The target is the phage head-tail joining protein from Sphingomonas.

Target sequence: MTVSAGELRHRIDIVRSAKTPTGRGGFTETVATIAGNVAAKVEGLTGTEAVKEKVLRGVRVYRLTIRWRPGILTSDRISYSGDPEPLNIRSAVDLDGRRRWLVIHADTEA

Starting nanobody, numbered sequentially along the chain: QVQLQESGGGTVQPGGSLKLSCSAAPESFSRIKTMGWFRQAPGQEREFVAGIRWKDGDTYYADSVKGRFTISRDNAMNAVYLQMNSVKAEDTAVYYCAASAWPFIAPDAKYWHYWGQGTQVTVSS

A model of the two together, with the target as the first chain:
């Protein structure tokens, strides 16, 4: 499978929860941007039986392709302007083992 | 779609108090994880004021309002409130209720996808 740079037509942020001090000795969770304005190909999925079950429950499932980069955790989330819900990362895989493209599967299921 | 309705704006003297309210339509409330308040003064960018996470009531405040403003919620009414005490002239702004499907309080407006129309608060002597 090949990917061209012209297919990366969307911009996404990759974000991570962070503890932020309240000023009273406690913390709250806020968001920190790990990578901003990342060019991505964004595809909604309806294919396999596993994806179909999520779709029937109202879960949206995405395949996102970006240029390869280290440091993305499966606990991270994606902000995509086409969906107001956070996209929860399920996998991030080097497409062909050559560190050119990273394929991320994510969905709106918490 | 989430629909938000603010109320409670008005004129208040410096040092005074005012309470803002915001409610969400019940049919889409299950998608909301956080609610909060932003404000925009003339010639300024919209800025975060306070937020509350619905599941546990955890709160976060901008430094400029800590100790003076309190955000709270009413689960039965699907509503959040902003109690504004010891108000100052710099608190004059249009206050916007906001809601997000994100499960943490983001001070950046881009993570808040549902907005009310705004209510004016004017602090004048």

All structures and outcomes here come from computation, and none is an experimental measurement.

The first variant makes the substitution D58N in the binder's CDR2, where Asp58 hydrogen-bonds to and rests against target Thr28. Once D58N is introduced, the binder is predicted to be neither tighter nor weaker, so the starting design remains the baseline. Asn58 only grazes target Phe27 and Thr28, suggesting that the lost hydrogen bond contributes little here.

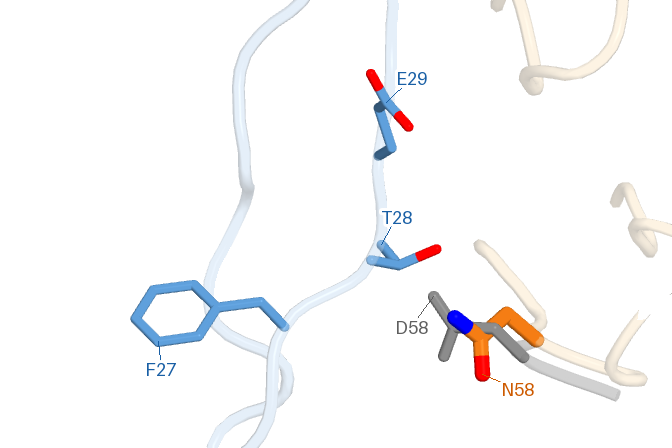
D58N beside target Phe27, Thr28 and Glu29, with the old side chain gray, the new one orange and target residues blue. Throughout, dashed lines are the polar contacts of just the one model drawn; only those that persist from model to model count as bonds in the text.

I105F alters CDR3, where binder Ile105 makes a backbone-to-backbone hydrogen bond with target Glu29. The predicted binding verdict is an improvement, and this variant becomes the baseline. Phe105 keeps that bond, adds another to the backbone of target Val31, and lays its ring against Thr28. Elsewhere, binder Trp102 shifts from target Arg77 and Ile78 toward Pro84 and Glu85, and binder Arg53 loses its salt bridge to target Glu29. The ring plausibly steadies the loop's backbone pairing with the target strand.

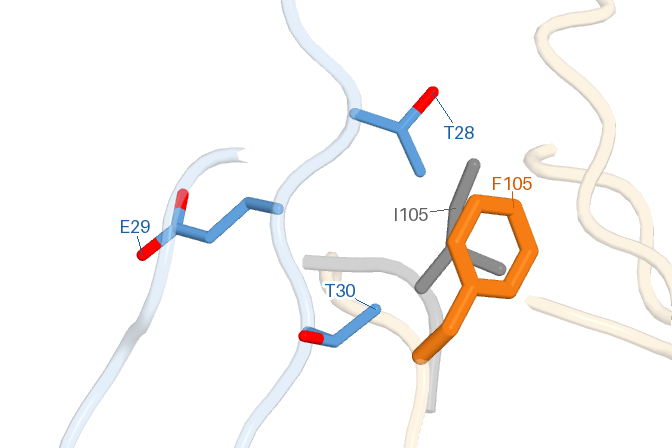
I105F with target Thr28, Glu29 and Thr30.

F104W enlarges the neighboring CDR3 ring, which sits against target Glu29, Val31, Arg77 and Pro86. What F104W produces in the model is essentially unaltered binding, and it is set aside. Trp104 touches the same residues, so the larger ring apparently finds no additional surface in this setting.

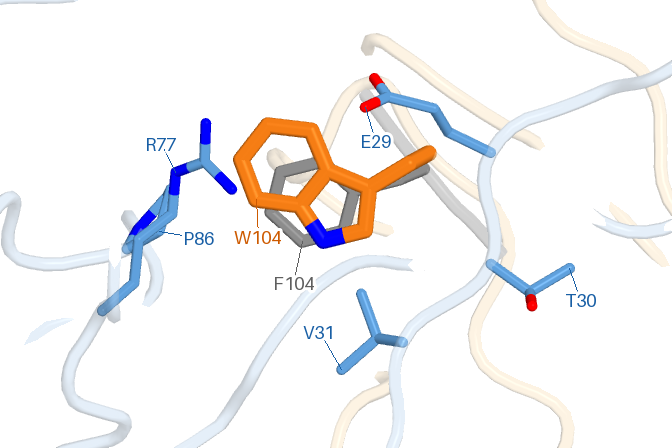
F104W with target Glu29, Thr30, Val31, Arg77 and Pro86.

Next, P103W, F104K, A106L and H113W enter CDR3 together. Binder Phe104 occupies the patch just described and His113 leans on target Pro84, while Pro103 and Ala106 only brush target Pro86 and Val31, respectively. With these substitutions, the binder becomes much weaker in the prediction, and the baseline stands. No reliable bound arrangement emerges. Added bulk, a lost proline and a positive charge near target Arg77 are all possible causes.

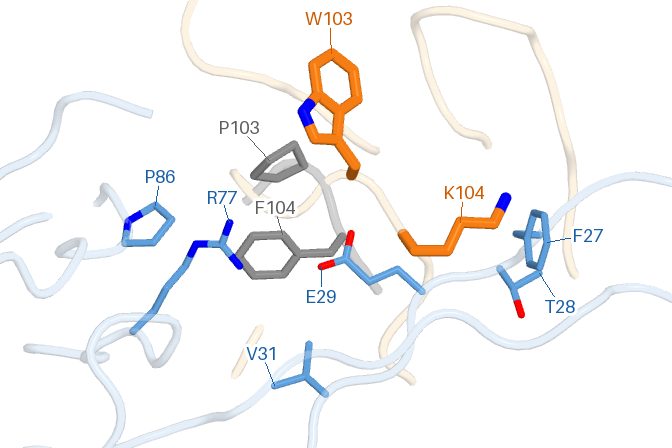
F104K and P103W with target Phe27, Thr28, Glu29, Val31, Arg77 and Pro86.

A106S adds a hydroxyl to binder Ala106, which lies just within reach of target Val31. The computed verdict is worsened binding, and the variant is dropped. Ser106 is equally marginal, while binder Trp102 trades target Val31 for Ile78. These small shifts do not clearly explain the loss.

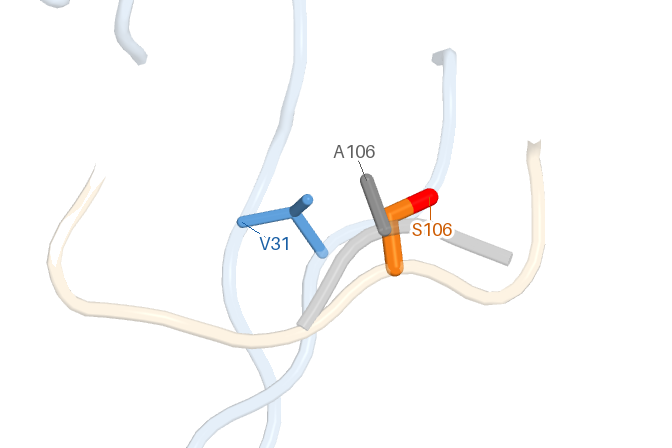
A106S with target Val31.

Another variant combines T59E, Y60S, F104Y and F105S. In CDR2, Thr59 skims target Thr28 and Tyr60 covers Thr28 and Thr30; in CDR3, Phe104 and Phe105 lie along the target strand around Glu29. What this set produces is far weaker predicted binding, so it is discarded. Tyr104 gains a hydrogen bond to target Arg77, but Glu59 and Ser60 scarcely reach Thr28, and Ser105 loses all steady contact, including the backbone bonds. Stripping away two rings probably outweighs the gain.

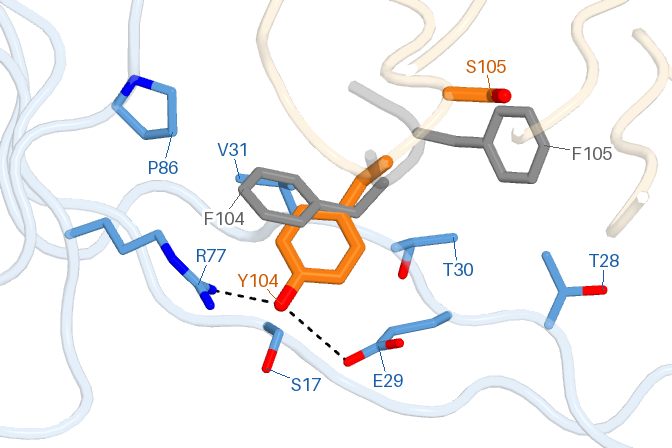
F104Y and F105S with target Ser17, Thr28, Glu29, Thr30, Val31, Arg77 and Pro86.

Y60Q, W102F, K110R and Y114I follow. Binder Tyr60 covers target Thr28 and Thr30, and binder Trp102 spans target Val15, Val31, Ser79, Glu85 and Pro86 while hydrogen-bonding to the Pro84 backbone. Binder Lys110 forms a salt bridge with target Asp13, and binder Tyr114 grazes target Pro84. Once these are introduced, the modelled binder becomes much weaker, leaving the baseline unchanged. Arg110 preserves the salt bridge, but Phe102 retains only target Ser79 and Pro86, Gln60 makes glancing contacts, and Ile114 makes none that persist. Reduced aromatic coverage is a likely cause.

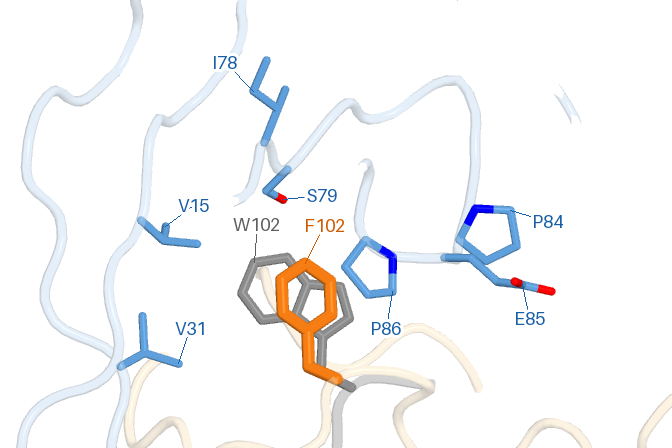
W102F with target Val15, Val31, Ile78, Ser79, Pro84, Glu85 and Pro86.

K110L replaces the CDR3 lysine paired with target Asp13. Predicted binding worsens, and Lys110 stays. Leu110 hardly reaches the aspartate and cannot complement its charge, which suggests that the salt bridge is useful.

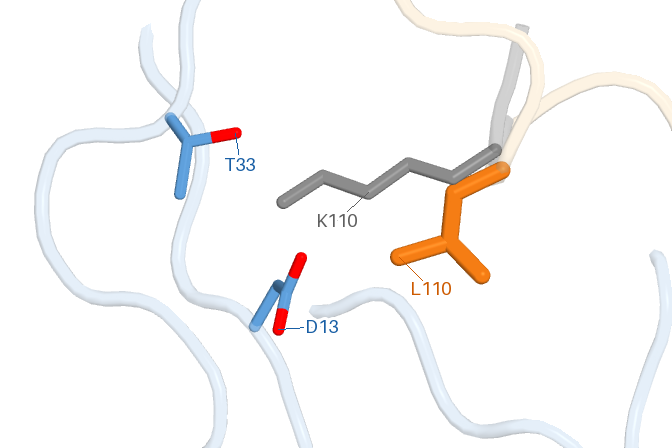
K110L with target Asp13 and Thr33.

F105D puts an acid in place of the binder ring that rests on target Thr28, at the position bonded to the Glu29 and Val31 backbones. What F105D produces is far weaker computed binding, and it is rejected. Asp105 touches target Thr28 and Thr30 and keeps the Glu29 bond, but the Val31 bond disappears and binder Tyr60 loses its hold on both threonines. A short, charged side chain seems a poor substitute for the ring.

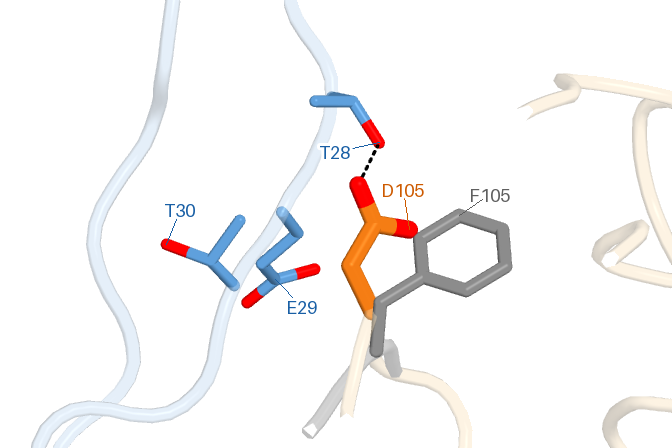
F105D with target Thr28, Glu29 and Thr30.

The next variant joins F29M in CDR1 with F104W, A106S and H113G in CDR3. Binder Phe29 has no lasting target contact, while Phe104 touches target Glu29, Val31, Arg77 and Pro86, Ala106 brushes Val31, and His113 leans on Pro84. Once all four are introduced, the binder is predicted to be tighter, and this becomes the baseline.

Trp104 now spreads over target Val15, Arg16, Ser17, Glu29, Thr30, Val31 and Arg77, and Ser106 settles against Val31. Binder Arg53 gains a hydrogen bond to target Thr28, and binder Trp102 returns to target Arg77 and Ile78. Met29 stays off the interface, and Gly113 just grazes target Pro84. Since F104W alone was neutral and A106S alone unfavorable, the combination may let the loop seat differently, but no single substitution can take the credit.

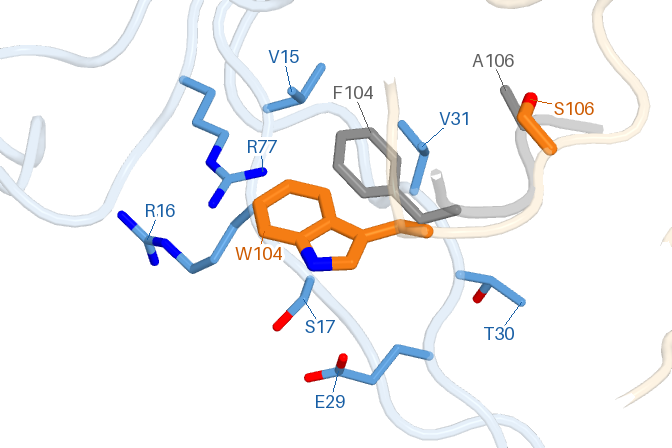
F104W and A106S with target Val15, Arg16, Ser17, Glu29, Thr30, Val31 and Arg77.

R31P, Y60L, W104H and Y111F span all three CDRs. Binder Arg31 skims target Glu85, binder Tyr60 rests on target Thr30, and binder Trp104 covers its broad patch. Binder Tyr111 hydrogen-bonds to target Asp13 while lying against Val15, Val31 and Ser79. The predicted verdict is much worse binding, so the baseline holds. His104 hydrogen-bonds to target Glu29 but covers only Glu29 through Val31, Leu60 disengages, and Phe111 lacks the hydroxyl that reached Asp13. These losses probably add up.

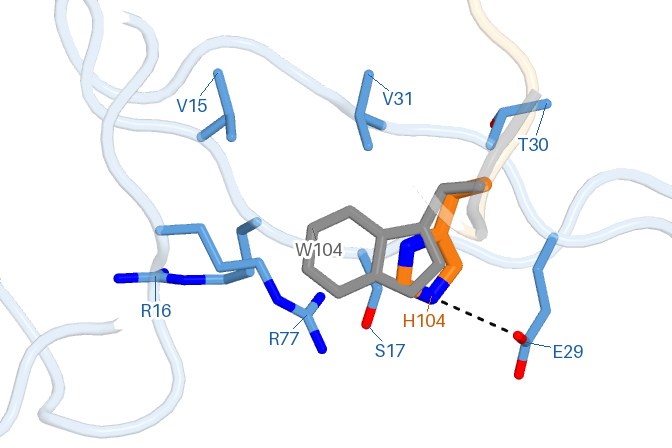
W104H with target Val15, Arg16, Ser17, Glu29, Thr30, Val31 and Arg77.

R53N, P103Y, S106D and Y111F replace binder residues that, respectively, hydrogen-bond to target Thr28, graze Arg77, rest on Val31 and hydrogen-bond to Asp13. What they produce is far weaker predicted binding, and none is kept. The model finds no convincing placement for the binder. A charge against the nonpolar Val31 or a loop reshaped without its proline could contribute.

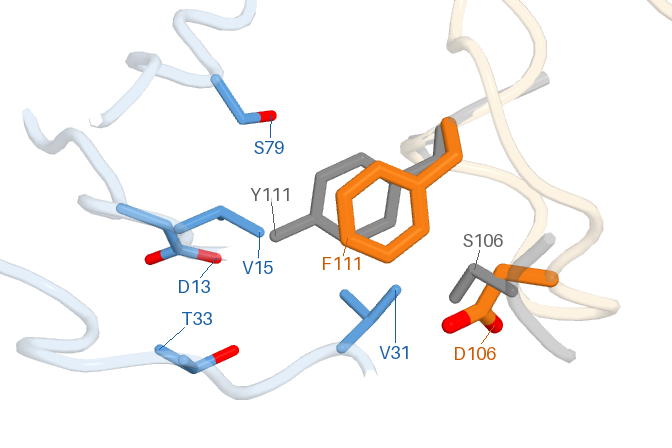
Y111F and S106D with target Asp13, Val15, Val31, Thr33 and Ser79.

D58Y, T59A and Y60W rework CDR2, accompanied by F105I. Binder Asp58 hydrogen-bonds to target Thr28, Thr59 brushes target Arg24, Tyr60 rests on target Thr30, and Phe105 pairs with the target strand. Once these are introduced, the binder is expected to be much weaker, and the variant is discarded. Tyr58 lies against target Thr28, but Ala59, Trp60 and Ile105 make no steady contact. Losing Phe105 is a plausible contributor, given its earlier advantage over isoleucine.

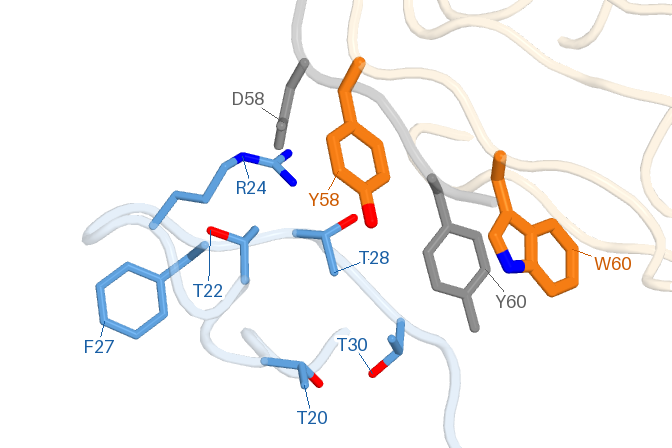
D58Y and Y60W with target Thr20, Thr22, Arg24, Phe27, Thr28 and Thr30.

F105Q exchanges the binder ring on target Thr28 for a flexible polar side chain. Computed binding worsens sharply, and Phe105 stays. Gln105 only grazes target Glu29, the backbone bonds vanish, and binder Arg53, Asp58 and Tyr60 lose their contacts with the same strand. The ring therefore appears to support CDR2's position as well as its own.

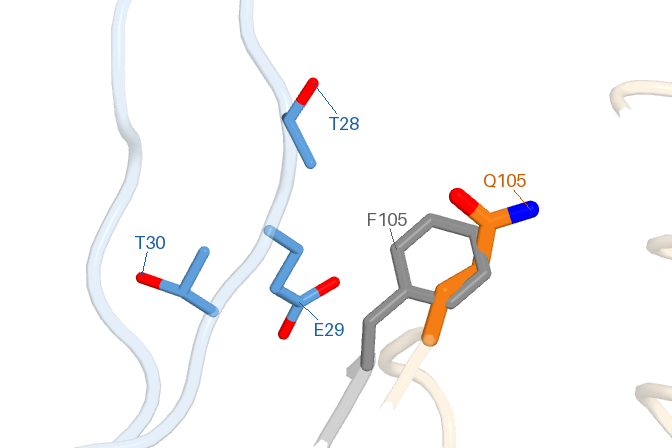
F105Q with target Thr28, Glu29 and Thr30.

W104F shrinks the binder ring that stretches from target Val15 to Glu29 and Arg77. What W104F produces is weaker modelled binding, so Trp104 remains. Phe104 no longer reaches target Val15 or Arg16, and binder Arg53 loses its bond to target Thr28. Tryptophan's extra surface seems to pay off in this baseline, although it made no difference in the previous one.

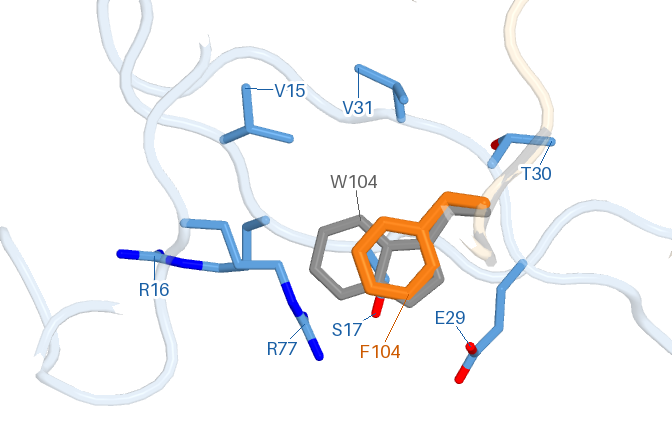
W104F with target Val15, Arg16, Ser17, Glu29, Thr30, Val31 and Arg77.

D58Y, A101Y, F105L and Y111F come next. Binder Asp58 and Phe105 both engage target Thr28, binder Ala101 sits against target Glu85, and binder Tyr111 bonds to target Asp13. With these in place, the binder becomes far weaker in the prediction, and the baseline is retained. No dependable complex is modelled, so crowding at position 101 and loss of the Phe105 ring remain conjectures.

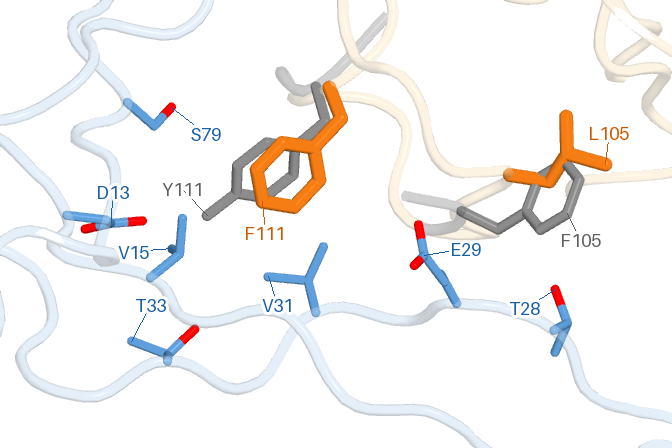
Y111F and F105L with target Asp13, Val15, Thr28, Glu29, Val31, Thr33 and Ser79.

S30P and T34V in CDR1 are combined with W112F and G113H in CDR3. Of the original binder residues, only Gly113 touches the target, lightly, at Pro84. The predicted verdict is much worse binding, and the set is rejected. His113 rests on target Pro84 and hydrogen-bonds to its backbone, yet binder Tyr60, Phe105 and Tyr111 lose contacts with target Thr30, Thr28 and Asp13, respectively. Residues away from the interface may be helping to shape the loops.

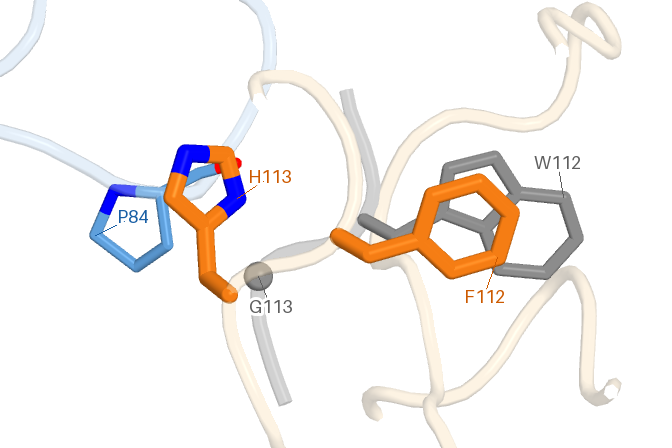
G113H and W112F with target Pro84.

D58S, W102F, W104F and Y111F trim the binder's side chains. Asp58 and Tyr111 hydrogen-bond to target Thr28 and Asp13, respectively, while the two tryptophans cover the target surface around Val15 and Arg77. What this trimming produces is weaker predicted binding, and the baseline stands. Both hydrogen bonds disappear, Phe102 keeps only target Ser79 and Pro86, and Phe104 only Val15 and Val31. The smaller rings probably leave too much surface uncovered.

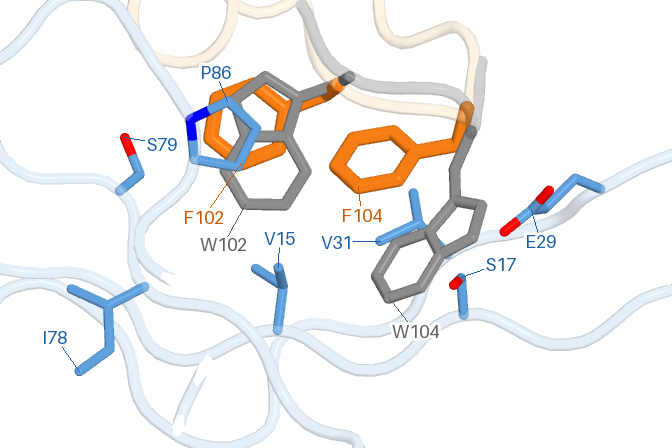
W104F and W102F with target Val15, Ser17, Glu29, Val31, Ile78, Ser79 and Pro86.

The best design overall carries F29M, F104W, I105F, A106S and H113G. It is predicted to bind far better than the starting nanobody, with moderate confidence in the modelled interface.

Final sequence: QVQLQESGGGTVQPGGSLKLSCSAAPESMSRIKTMGWFRQAPGQEREFVAGIRWKDGDTYYADSVKGRFTISRDNAMNAVYLQMNSVKAEDTAVYYCAASAWPWFSPDAKYWGYWGQGTQVTVSS

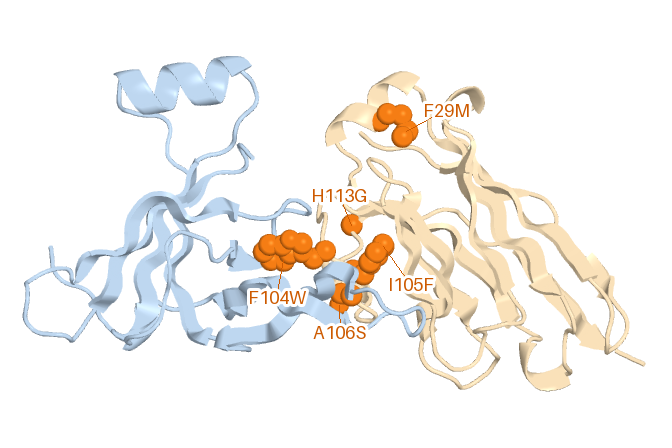
The whole final complex, with the target pale blue, the binder pale orange and side chains that differ from the start as orange spheres.

Against this target, the predictions favor an aromatic CDR3 laid across the strands. Binder position 105 has the clearest preference: phenylalanine, resting on target Thr28 while its backbone pairs with Glu29 and Val31. Tryptophan at binder position 104 covers the patch around target Val15, Glu29 and Arg77, though its advantage depends on the accompanying substitutions, and Ser106 is favored only as part of that combination. A positive side chain at binder position 110 suits target Asp13.

Binder Trp102 near target Ser79 and Pro86, Tyr111 near target Asp13, and Tyr60 on target Thr30 also look worth keeping, although each was changed only in groups. The predictions disfavor polar or acidic replacements for Phe105, a hydrophobic replacement for Lys110, and combinations that shrink the contacting rings or add bulk at binder positions 101 and 103.